Client: The target is a papain C-terminal domain-containing protein of peptidase family C1A, from a Verrucomicrobiota bacterium, and the binder is a nanobody. How does the starting design sit on it?
Target: MSPHVGEIDGDPMTQTQVHALGPILNQQKTQSCVGHGWTLFVTSAPQLTSPGPDPYRIYHEAQELDDIAGEEPIYFGTTVRAGAKAMLQDGWITGDYVWAEDARVLWKYVLTRGPVVLGSDWFEGMNRVDNNGFVALSGARVGGHCYLCYGVSASDRAFLCANSWGKTWGDGGIFLFRFDDVRTLFWRQQMVACSAVESG
Starting nanobody: QVQLQESGGGLVQAGGSLRLSCAASGNTLEYLDTGWYRQAPGKEREFVAGILDDKLDYADSVKGRFTISRDNAKNTVYLQMNSLKPEDTAVYYCAAKDEYISRWYWGQGTQVTVSS

The predicted pose of the binder on its target:
């Protein structure tokens, strides 16, 4: 991801960027977060694809492309990489997909380029937002989840993230994710961060 | 540039203890994220313990048995390993991260073998 970071004047951590977000999605009671995360990626700025793909179709295709045996009803979920492959295969993204090395590279990329699809371990403290809109990296691990980082806030020292649990969850379907918590997840090797770069 | 050198590995019986040391040169560990990873034969390298902005963090598999600490005067990070199990057998790597320049530094590793 580092070679794709845009030009930055001054300290990136003192700067804020918010990319226009596509419609908030709701995966309901399914395990299709990867399909929803990648769908929201292309419906958000700068790409602004309208209409986007069917997130459930992307999820199903990702399951066929991942290196995990089976698909529903035998196996549930998929990977961010497999989602990127499905999006590329179907032409919803072009060129290539790239990975953030850490939280600081993720911040710089979102600040200068566009949104990033996140896949991470999910913890009990992340099931709700606090009074200021933050999730907490606390409690027991409850599984894995996929969501979209669409902005960075210097004043909050946080990533702006969109979930796929509808507008009534969190703060209108979005949450703040503290920079230091994201940094911890990268250190633990419990986070992946993927974006698509367009063919030149 | 940061150079990391691990020591203190060896053979120990199950239930035993070892203390690993990681001496750093070239920069102070106080300003870096530091920690320990391990790799068992045929497995991926995995996180063991870390110190991130003075906060201690542990893998679930070692909580309550392992303790990470840092001595800033000696520029050294330690891993105290108690109640060792055969599944703790691995090469243990010291790691440091300069978050500002997005740079990892790795030691050469030290072997820990826990016999039943």
């Amino acid at each position: 991801m580092s070679p794709h970071v845009g030009e930055i004047d001054g300290d990136p951590m003192t700067q804020t960027q918010v990319h226009a977000l596509g419609p908030i999605l709701n995966q309901q009671k399914t395990q299709s977060c990867v399909g929803h995360g990648w769908t929201l990626f292309v419906t958000s700025a700068p790409q602004l694809t309208s209409p986007g793909p069917d997130p459930y179709r992307i999820y199903h295709e990702a399951q066929e492309l991942d290196d995990i045996a089976g698909e529903e009803p035998i196996y549930f979920g998929t990977t961010v990489r497999a989602g990127a492959k499905a999006m590329l295969q179907d032409g919803w993204i072009t060129g290539d997909y790239v990975w953030a090395e850490d939280a600081r590279v993720l911040w710089k990329y979102v600040l200068t380029r566009g949104p990033v699809v996140l896949g991470s371990d999910w913890f009990e403290g992340m099931n709700r937002v606090d009074n200021n809109g933050f999730v907490a990296l606390s409690g027991a691990r409850v599984g894995g989840h996929c969501y979209l980082c669409y902005g960075v806030s210097a004043s909050d020292r946080a990533f702006l993230c969109a979930n796929s649990w509808g507008k009534t969850w969190g703060d209108g379907g979005i949450f703040l994710f503290r920079f230091d918590d994201v940094r911890t997840l990268f250190w633990r090797q419990q986070m992946v961060a993927c974006s698509a770069v367009e063919s030149g | 540039q940061v150079q990391l050198q691990e020591s203190g590995g060896g053979l120990v019986q199950a239930g035993g203890s070892l203390r690993l040391s990681c001496a750093a040169s070239g920069n102070t560990l106080e300003y870096l994220d530091t920690g320990w990873y391990r790799q068992a034969p045929g497995k991926e390298r995995e996180f063991v313990a870390g110190i991130l902005d003075d906060k201690l963090d542990y893998a679930d598999s070692v909580k309550g048995r392992f303790t990470i600490s840092r001595d800033n005067a000696k520029n050294t990070v330690y891993l105290q390993m108690n109640s060792l199990k055969p599944e703790d057998t691995a090469v243990y790597y010291c790691a440091a991260k300069d978050e500002y320049i997005s740079r990892w530094y790795w030691g050469q590793g030290t072997q820990v073998t826990v016999s039943s």

Consultant: Numbering runs straight along each chain as shown. The nanobody sits over a target helix carrying Arg183, Thr184, Trp187 and Arg188, and reaches a loop at Asp102. Trp187 is the hub: the binder's Asp33, Tyr37, Phe47, Leu52, Lys97 and Trp104 all lie against it. Charge pairs surround it: Asp33, Asp53 and Glu99 with the target's Arg183, Asp57 with Arg188, and Lys97 with Asp102. Structures and effects alike are computed, not measured: a model predicts each complex, and its verdicts on the interface are compared before and after a change.

Client: Start with CDR2: glycine in place of Asp53. What does the aspartate do?

Consultant: It forms a salt bridge with the target's Arg183 but also sits near Asp180, a like charge. The mutant is predicted to bind about as tightly, so the starting design remains the current lead. Gly53 only grazes Arg183. Losing the attraction and the repulsion together may roughly cancel out.

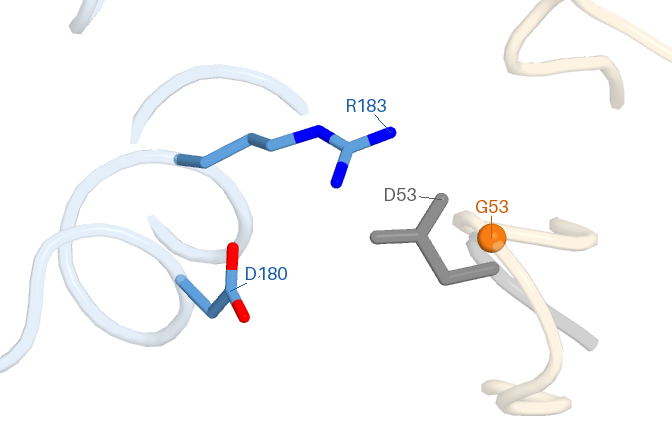
Glycine in place of Asp53 near the target's Asp180 and Arg183, with the old side chain gray, the new one orange and target residues blue. Here and below, any dashes link polar atoms that lie close in one sampled model; the text counts only contacts that most of the models share.

Client: And glutamine in place of Glu99, in CDR3?

Consultant: Glu99 pairs with Arg183 while lying close to the target's Asp102, another like charge. Again the mutant is about equal as a predicted binder, and the lead is unchanged. Gln99 still rests on Arg183, and its backbone hydrogen-bonds to Arg104. Neutralizing the side chain probably gives up a salt bridge and a repulsion at once.

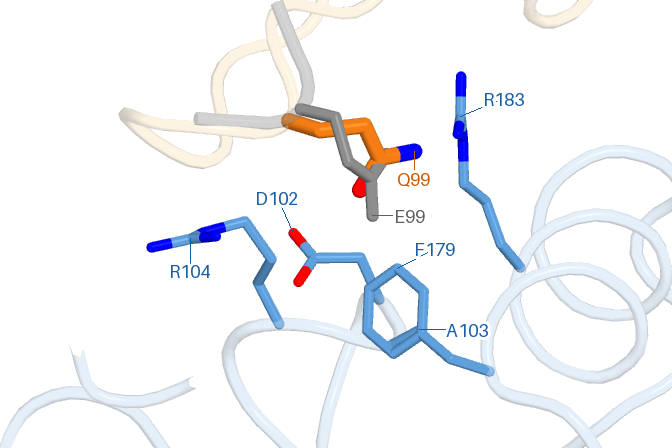
Glutamine in place of Glu99, with the target's Asp102, Arg104 and Arg183 among the residues drawn.

Client: Now three substitutions together: serine in place of Thr34, tyrosine in place of Leu52 and arginine in place of Lys55.

Consultant: Thr34 grazes Trp187, Leu52 lies against Thr184 and Trp187, and Lys55 has no steady contact. This mutant is predicted to bind more tightly and becomes the current lead, carrying all three. Tyr52 keeps leucine's contacts and adds a hydrogen bond to Trp187. Arg55 reaches the backbone of Asp180 and the side chain of Thr184, though it nears the like-charged Arg183. The added polar contacts may help, but the trio can't be separated.

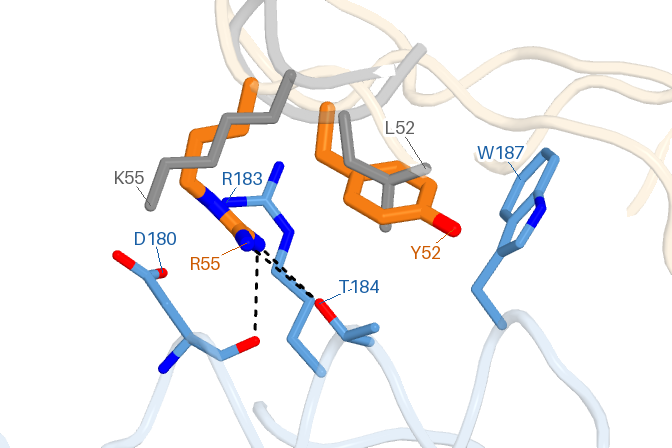
Tyrosine in place of Leu52 and arginine in place of Lys55, near the target's Asp180, Arg183, Thr184 and Trp187.

Client: What about threonine in place of Gly50 with glutamate in place of Asp57?

Consultant: Gly50 just brushes Trp187, and Asp57 holds a salt bridge with Arg188. The pair is predicted to impair binding, so neither is kept. Thr50 now presses on Trp187, and Glu57 keeps the salt bridge, yet Tyr52 loses its hydrogen bond to Trp187. Extra bulk at 50 or the longer acid at 57 could be disturbing that neighbor; the mutant doesn't say which.

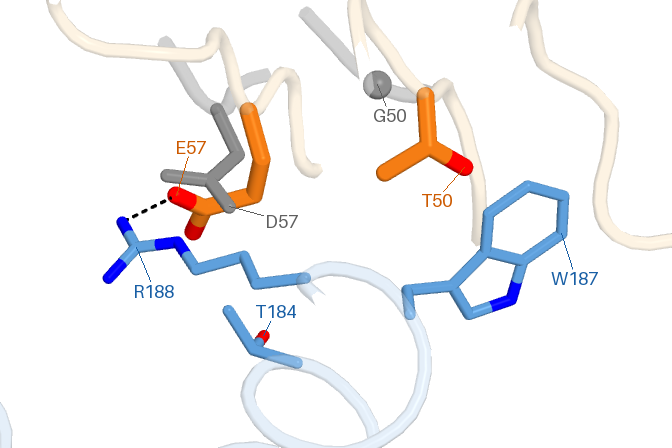
Threonine in place of Gly50 and glutamate in place of Asp57, near the target's Thr184, Trp187 and Arg188.

Client: Lys97 has an acidic partner. What if leucine takes its place?

Consultant: Lysine lies against Asp102 and Trp187 and forms a salt bridge with Asp102. Leucine is a far better predicted binder here and joins the current lead. It still packs against Asp102, but the salt bridge is gone. The contacts don't really explain so large a gain; one possibility is that burying lysine's charge costs more than its salt bridge returns.

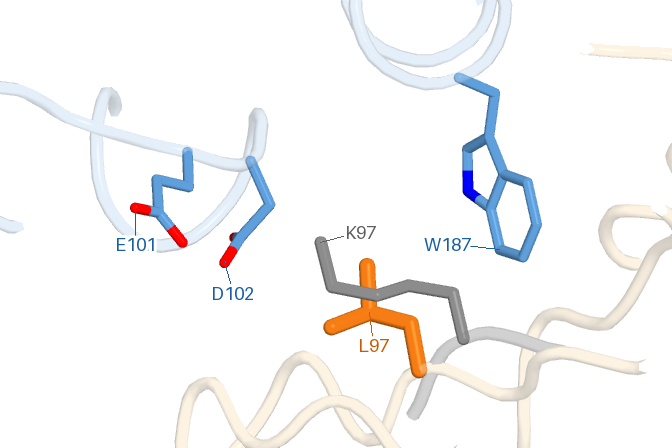
Leucine in place of Lys97, near the target's Glu101, Asp102 and Trp187.

Client: Back to CDR2, with lysine in place of Arg55.

Consultant: In the current lead, Arg55 bonds to the backbone of Asp180 and forms a salt bridge with Asp181. The mutant shows no real change in predicted binding, and arginine stays. Lys55 keeps the positive charge but is left with only a hydrogen bond to Thr184, which suggests that arginine's extra contacts are worth little.

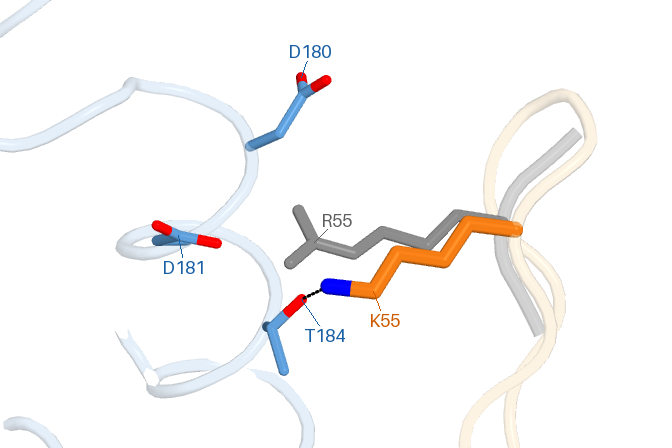
Lysine in place of Arg55, near the target's Asp180, Asp181 and Thr184.

Client: Try valine in place of Arg103, in CDR3.

Consultant: Arg103 makes no steady contact with the target. Even so, the mutant is predicted to bind more tightly, and Val103 enters the current lead. Valine touches nothing on the target either, so the contacts offer no explanation.

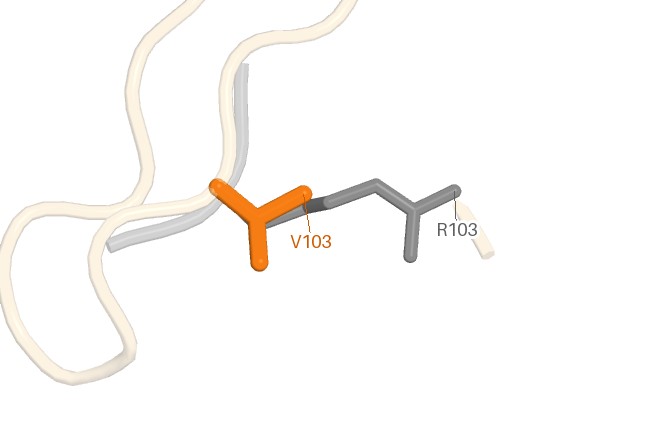
Valine in place of Arg103, with no target residue close enough to be drawn.

Client: Position 55 once more: tyrosine in place of Arg55?

Consultant: Arginine here touches Asp180, Asp181 and Thr184 through polar and charged contacts. Tyrosine is a poorer predicted binder, so Arg55 stays. The ring merely skims Thr184 and Arg188, and the binder's Ala95 loses its contact with Trp187. A bulky aromatic group with little to rest on is a plausible cause.

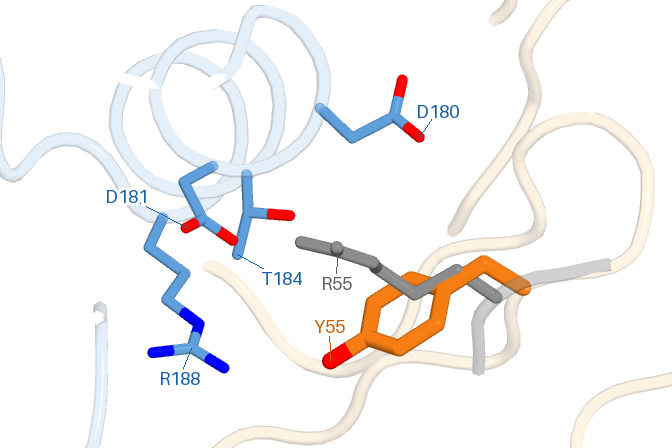
Tyrosine in place of Arg55, near the target's Asp180, Asp181, Thr184 and Arg188.

Client: Another triple: glutamate in place of Asp33, lysine in place of Leu97 and arginine in place of Ser102.

Consultant: Asp33 pairs with Arg183 and lies on Trp187, Leu97 rests on Asp102, and Ser102 hydrogen-bonds to Asp102. Together the substitutions are predicted to bind far more weakly, and all three are dropped. The model can't settle on a placement, so there are no new contacts to read. Restoring a charge at 97 may contribute, but the blame can't be divided.

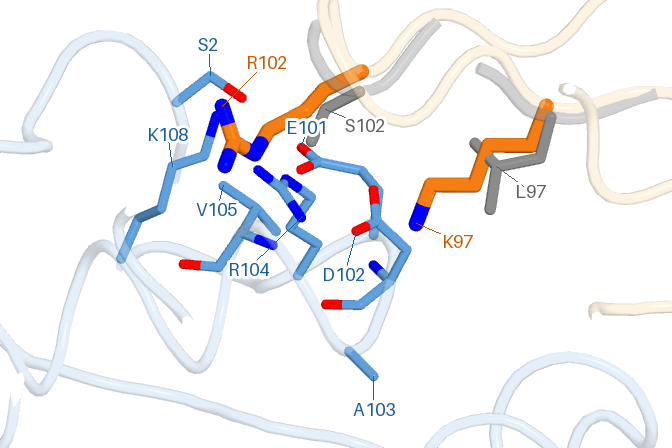
Glutamate in place of Asp33, lysine in place of Leu97 and arginine in place of Ser102, laid onto the earlier pose near the target's Asp102, Arg104 and Lys108.

Client: Does arginine in place of Tyr100 matter?

Consultant: Tyr100 hydrogen-bonds to the target's Lys108 through its backbone. Predicted binding is essentially level, and tyrosine stays. Arg100 makes the same bond, as might be expected when the side chain isn't the part involved.

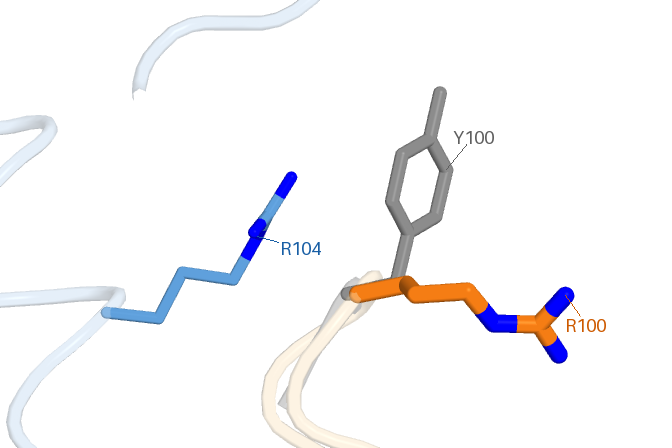
Arginine in place of Tyr100, near the target's Arg104.

Client: Then tyrosine in place of Asp53.

Consultant: Asp53 holds a salt bridge with Arg183. The mutant is predicted to bind more weakly, leaving the current lead as it was. Tyr53 finds no steady contact, and Tyr100 loses its backbone bond to Lys108. Since glycine was tolerated here in the starting design, the ring's bulk is a likelier problem than the missing charge alone.

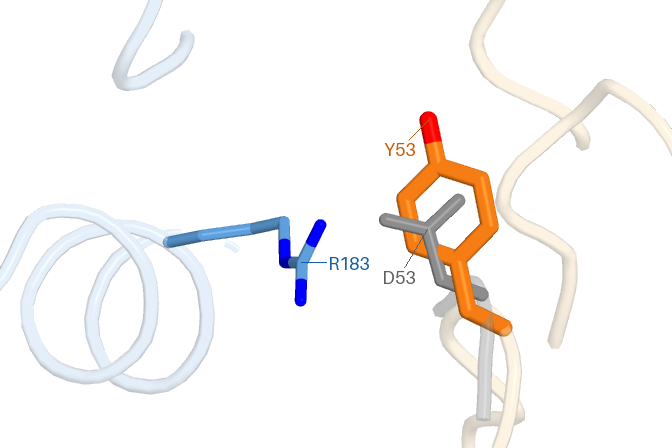
Tyrosine in place of Asp53, near the target's Arg183.

Client: Next, threonine in place of Ser34 and isoleucine in place of Tyr52.

Consultant: Ser34 grazes Trp187, while Tyr52 lies across Arg183, Thr184 and Trp187. The double mutant is predicted to impair binding and isn't adopted. Thr34 touches Trp187 as lightly as serine did; Ile52 keeps Arg183 and Trp187 but loses Thr184. Losing the aromatic ring may matter, though the two substitutions came together.

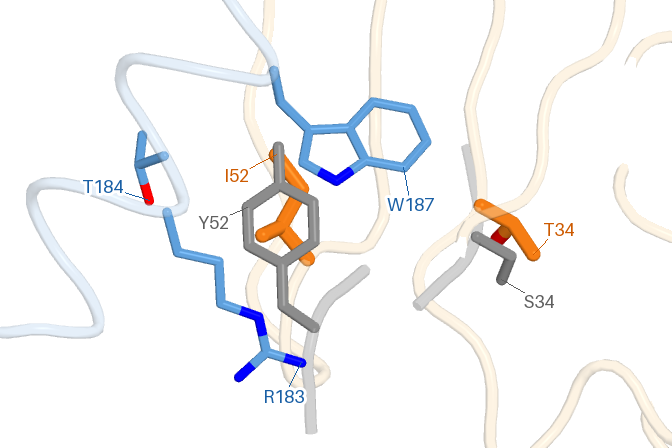
Threonine in place of Ser34 and isoleucine in place of Tyr52, near the target's Arg183, Thr184 and Trp187.

Client: And arginine in place of Gly35 with glycine in place of Tyr52?

Consultant: Gly35 only brushes Trp187; Tyr52 has the broad contacts just described. This is a far poorer predicted binder, and both are rejected. No reliable placement emerges. Removing the whole side chain at 52 and adding a large, charged one at 35 could each do harm.

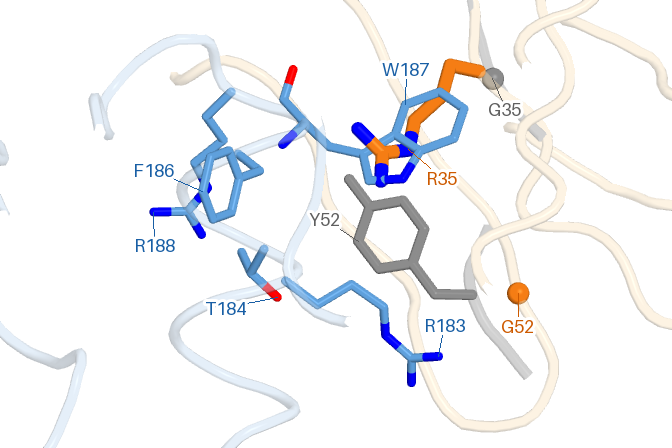
Arginine in place of Gly35 and glycine in place of Tyr52, laid onto the earlier pose near the target's Arg183, Trp187 and Arg188.

Client: Threonine in place of Asp57, on its own?

Consultant: Asp57 packs against Arg188 and forms a salt bridge with it. With threonine, binding is predicted to be much weaker, so aspartate stays. The model again finds no dependable pose. Threonine has no charge to offer Arg188, which probably accounts for much of the loss.

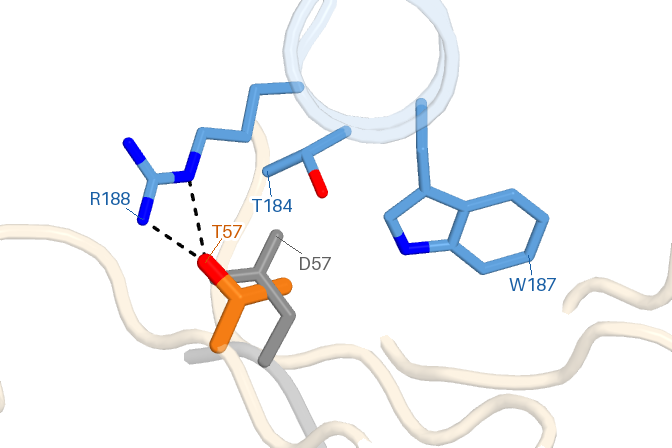
Threonine in place of Asp57, near the target's Thr184, Trp187 and Arg188.

Client: Leucine in place of Tyr52 would isolate that position.

Consultant: It does, with tyrosine touching Arg183, Thr184 and Trp187. The mutant is predicted to bind far more weakly, and Tyr52 is kept. Leu52 still meets Arg183 and Trp187 but not Thr184, and Arg55 loses its salt bridge with Asp181. Leucine is greasy but has neither ring nor hydroxyl, which seems to be what this spot misses.

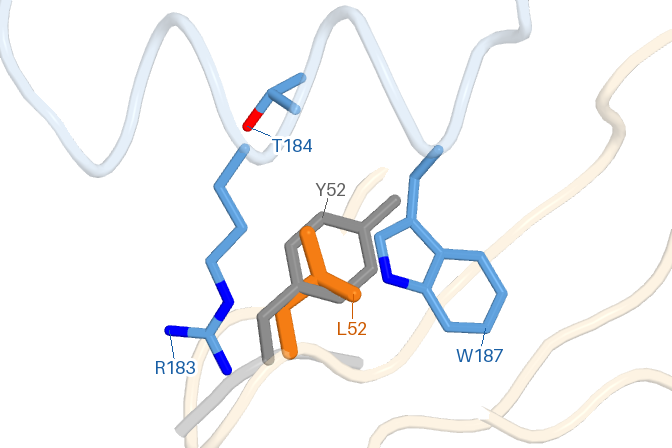
Leucine in place of Tyr52, near the target's Arg183, Thr184 and Trp187.

Client: What of tyrosine in place of Asp33 with threonine in place of Arg55?

Consultant: Asp33 pairs with Arg183 and lies on Trp187; Arg55 touches Asp180, Asp181 and Thr184. The double mutant is predicted to improve binding and becomes the current lead. The pose shifts. Tyr33 packs on Trp187 and its side chain bonds to that residue's backbone, while Thr55 touches nothing steadily. Tyr52 gains a hydrogen bond to Arg183. An aromatic partner for Trp187 is a reasonable explanation, but the shared change at 55 leaves it unproven.

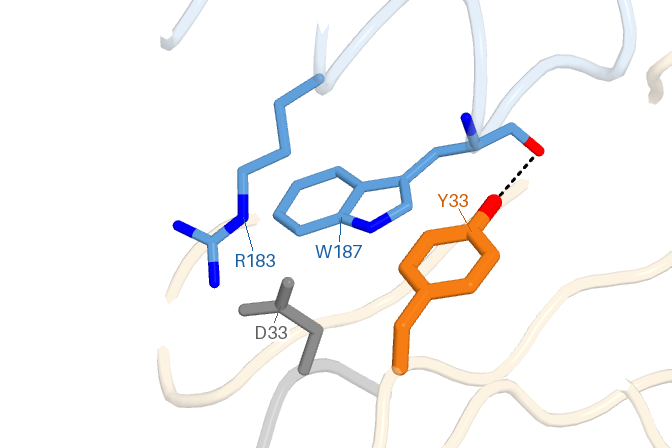
Tyrosine in place of Asp33, near the target's Arg183 and Trp187.

Client: So test isoleucine in place of Tyr33.

Consultant: Tyr33 has that packing and hydrogen bond to Trp187. Isoleucine is predicted to impair binding severely, and tyrosine stays. Ile33 still packs on Trp187 but can't make the hydrogen bond, and Tyr52 loses its bond to Arg183. The missing ring and hydroxyl are the likely reason.

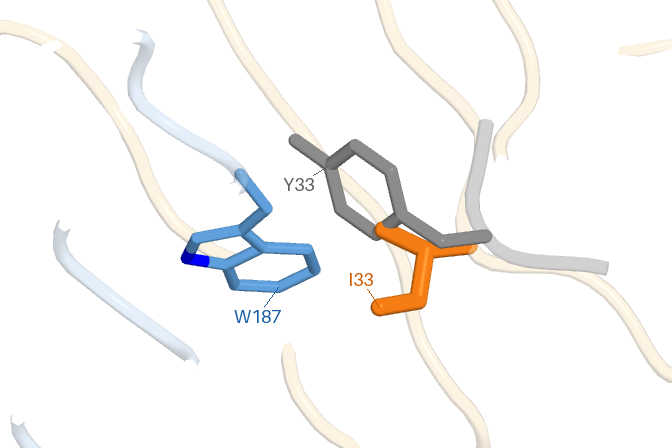
Isoleucine in place of Tyr33, near the target's Trp187.

Client: Where does that leave the design?

Consultant: The current lead is the overall best, a far better predicted binder than the start. It carries Tyr33, Ser34, Tyr52, Thr55, Leu97 and Val103. Whether it really binds is unknown.
Final nanobody: QVQLQESGGGLVQAGGSLRLSCAASGNTLEYLYSGWYRQAPGKEREFVAGIYDDTLDYADSVKGRFTISRDNAKNTVYLQMNSLKPEDTAVYYCAALDEYISVWYWGQGTQVTVSS

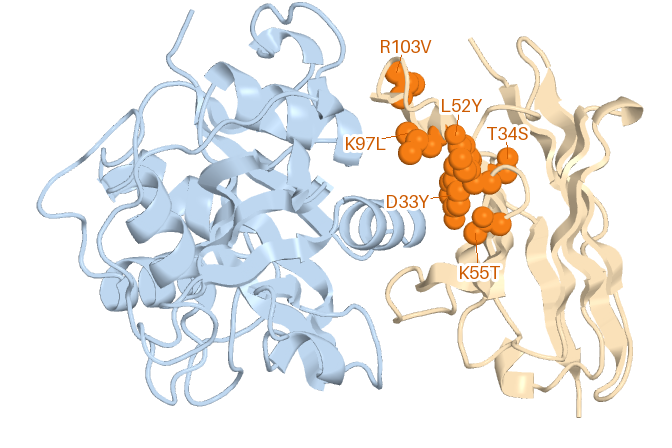
The whole final complex, with the target pale blue, the binder pale orange and the side chains that differ from the start as orange spheres.

Client: What does this target want from a binder?

Consultant: The predictions favor a binder built around the target's Trp187 and its flanking arginines. Positions 33 and 52 call for tyrosine, a ring with a hydroxyl: isoleucine at 33 and leucine at 52 each fail badly alone. Position 57 needs an acid for Arg188; aspartate is the safe choice, since glutamate was tried only alongside another change. At 97, beside Asp102, greasy leucine beats lysine despite the opposite charge nearby. Valine at 103 helps for reasons the contacts don't show.

Other positions are more forgiving. Glutamine matches glutamate at 99, and arginine matches tyrosine at 100, though both were tried in earlier leads. Position 55 accepts arginine or lysine, and threonine alongside Tyr33, but not tyrosine. Position 53 tolerates aspartate or glycine, not a bulky ring. Avoid trading the key tyrosines for plain greasy residues or removing the charge at 57. Be wary, with less certainty, of adding bulk at glycines 50 and 35 or arginine at 102, because those were tested only in combination.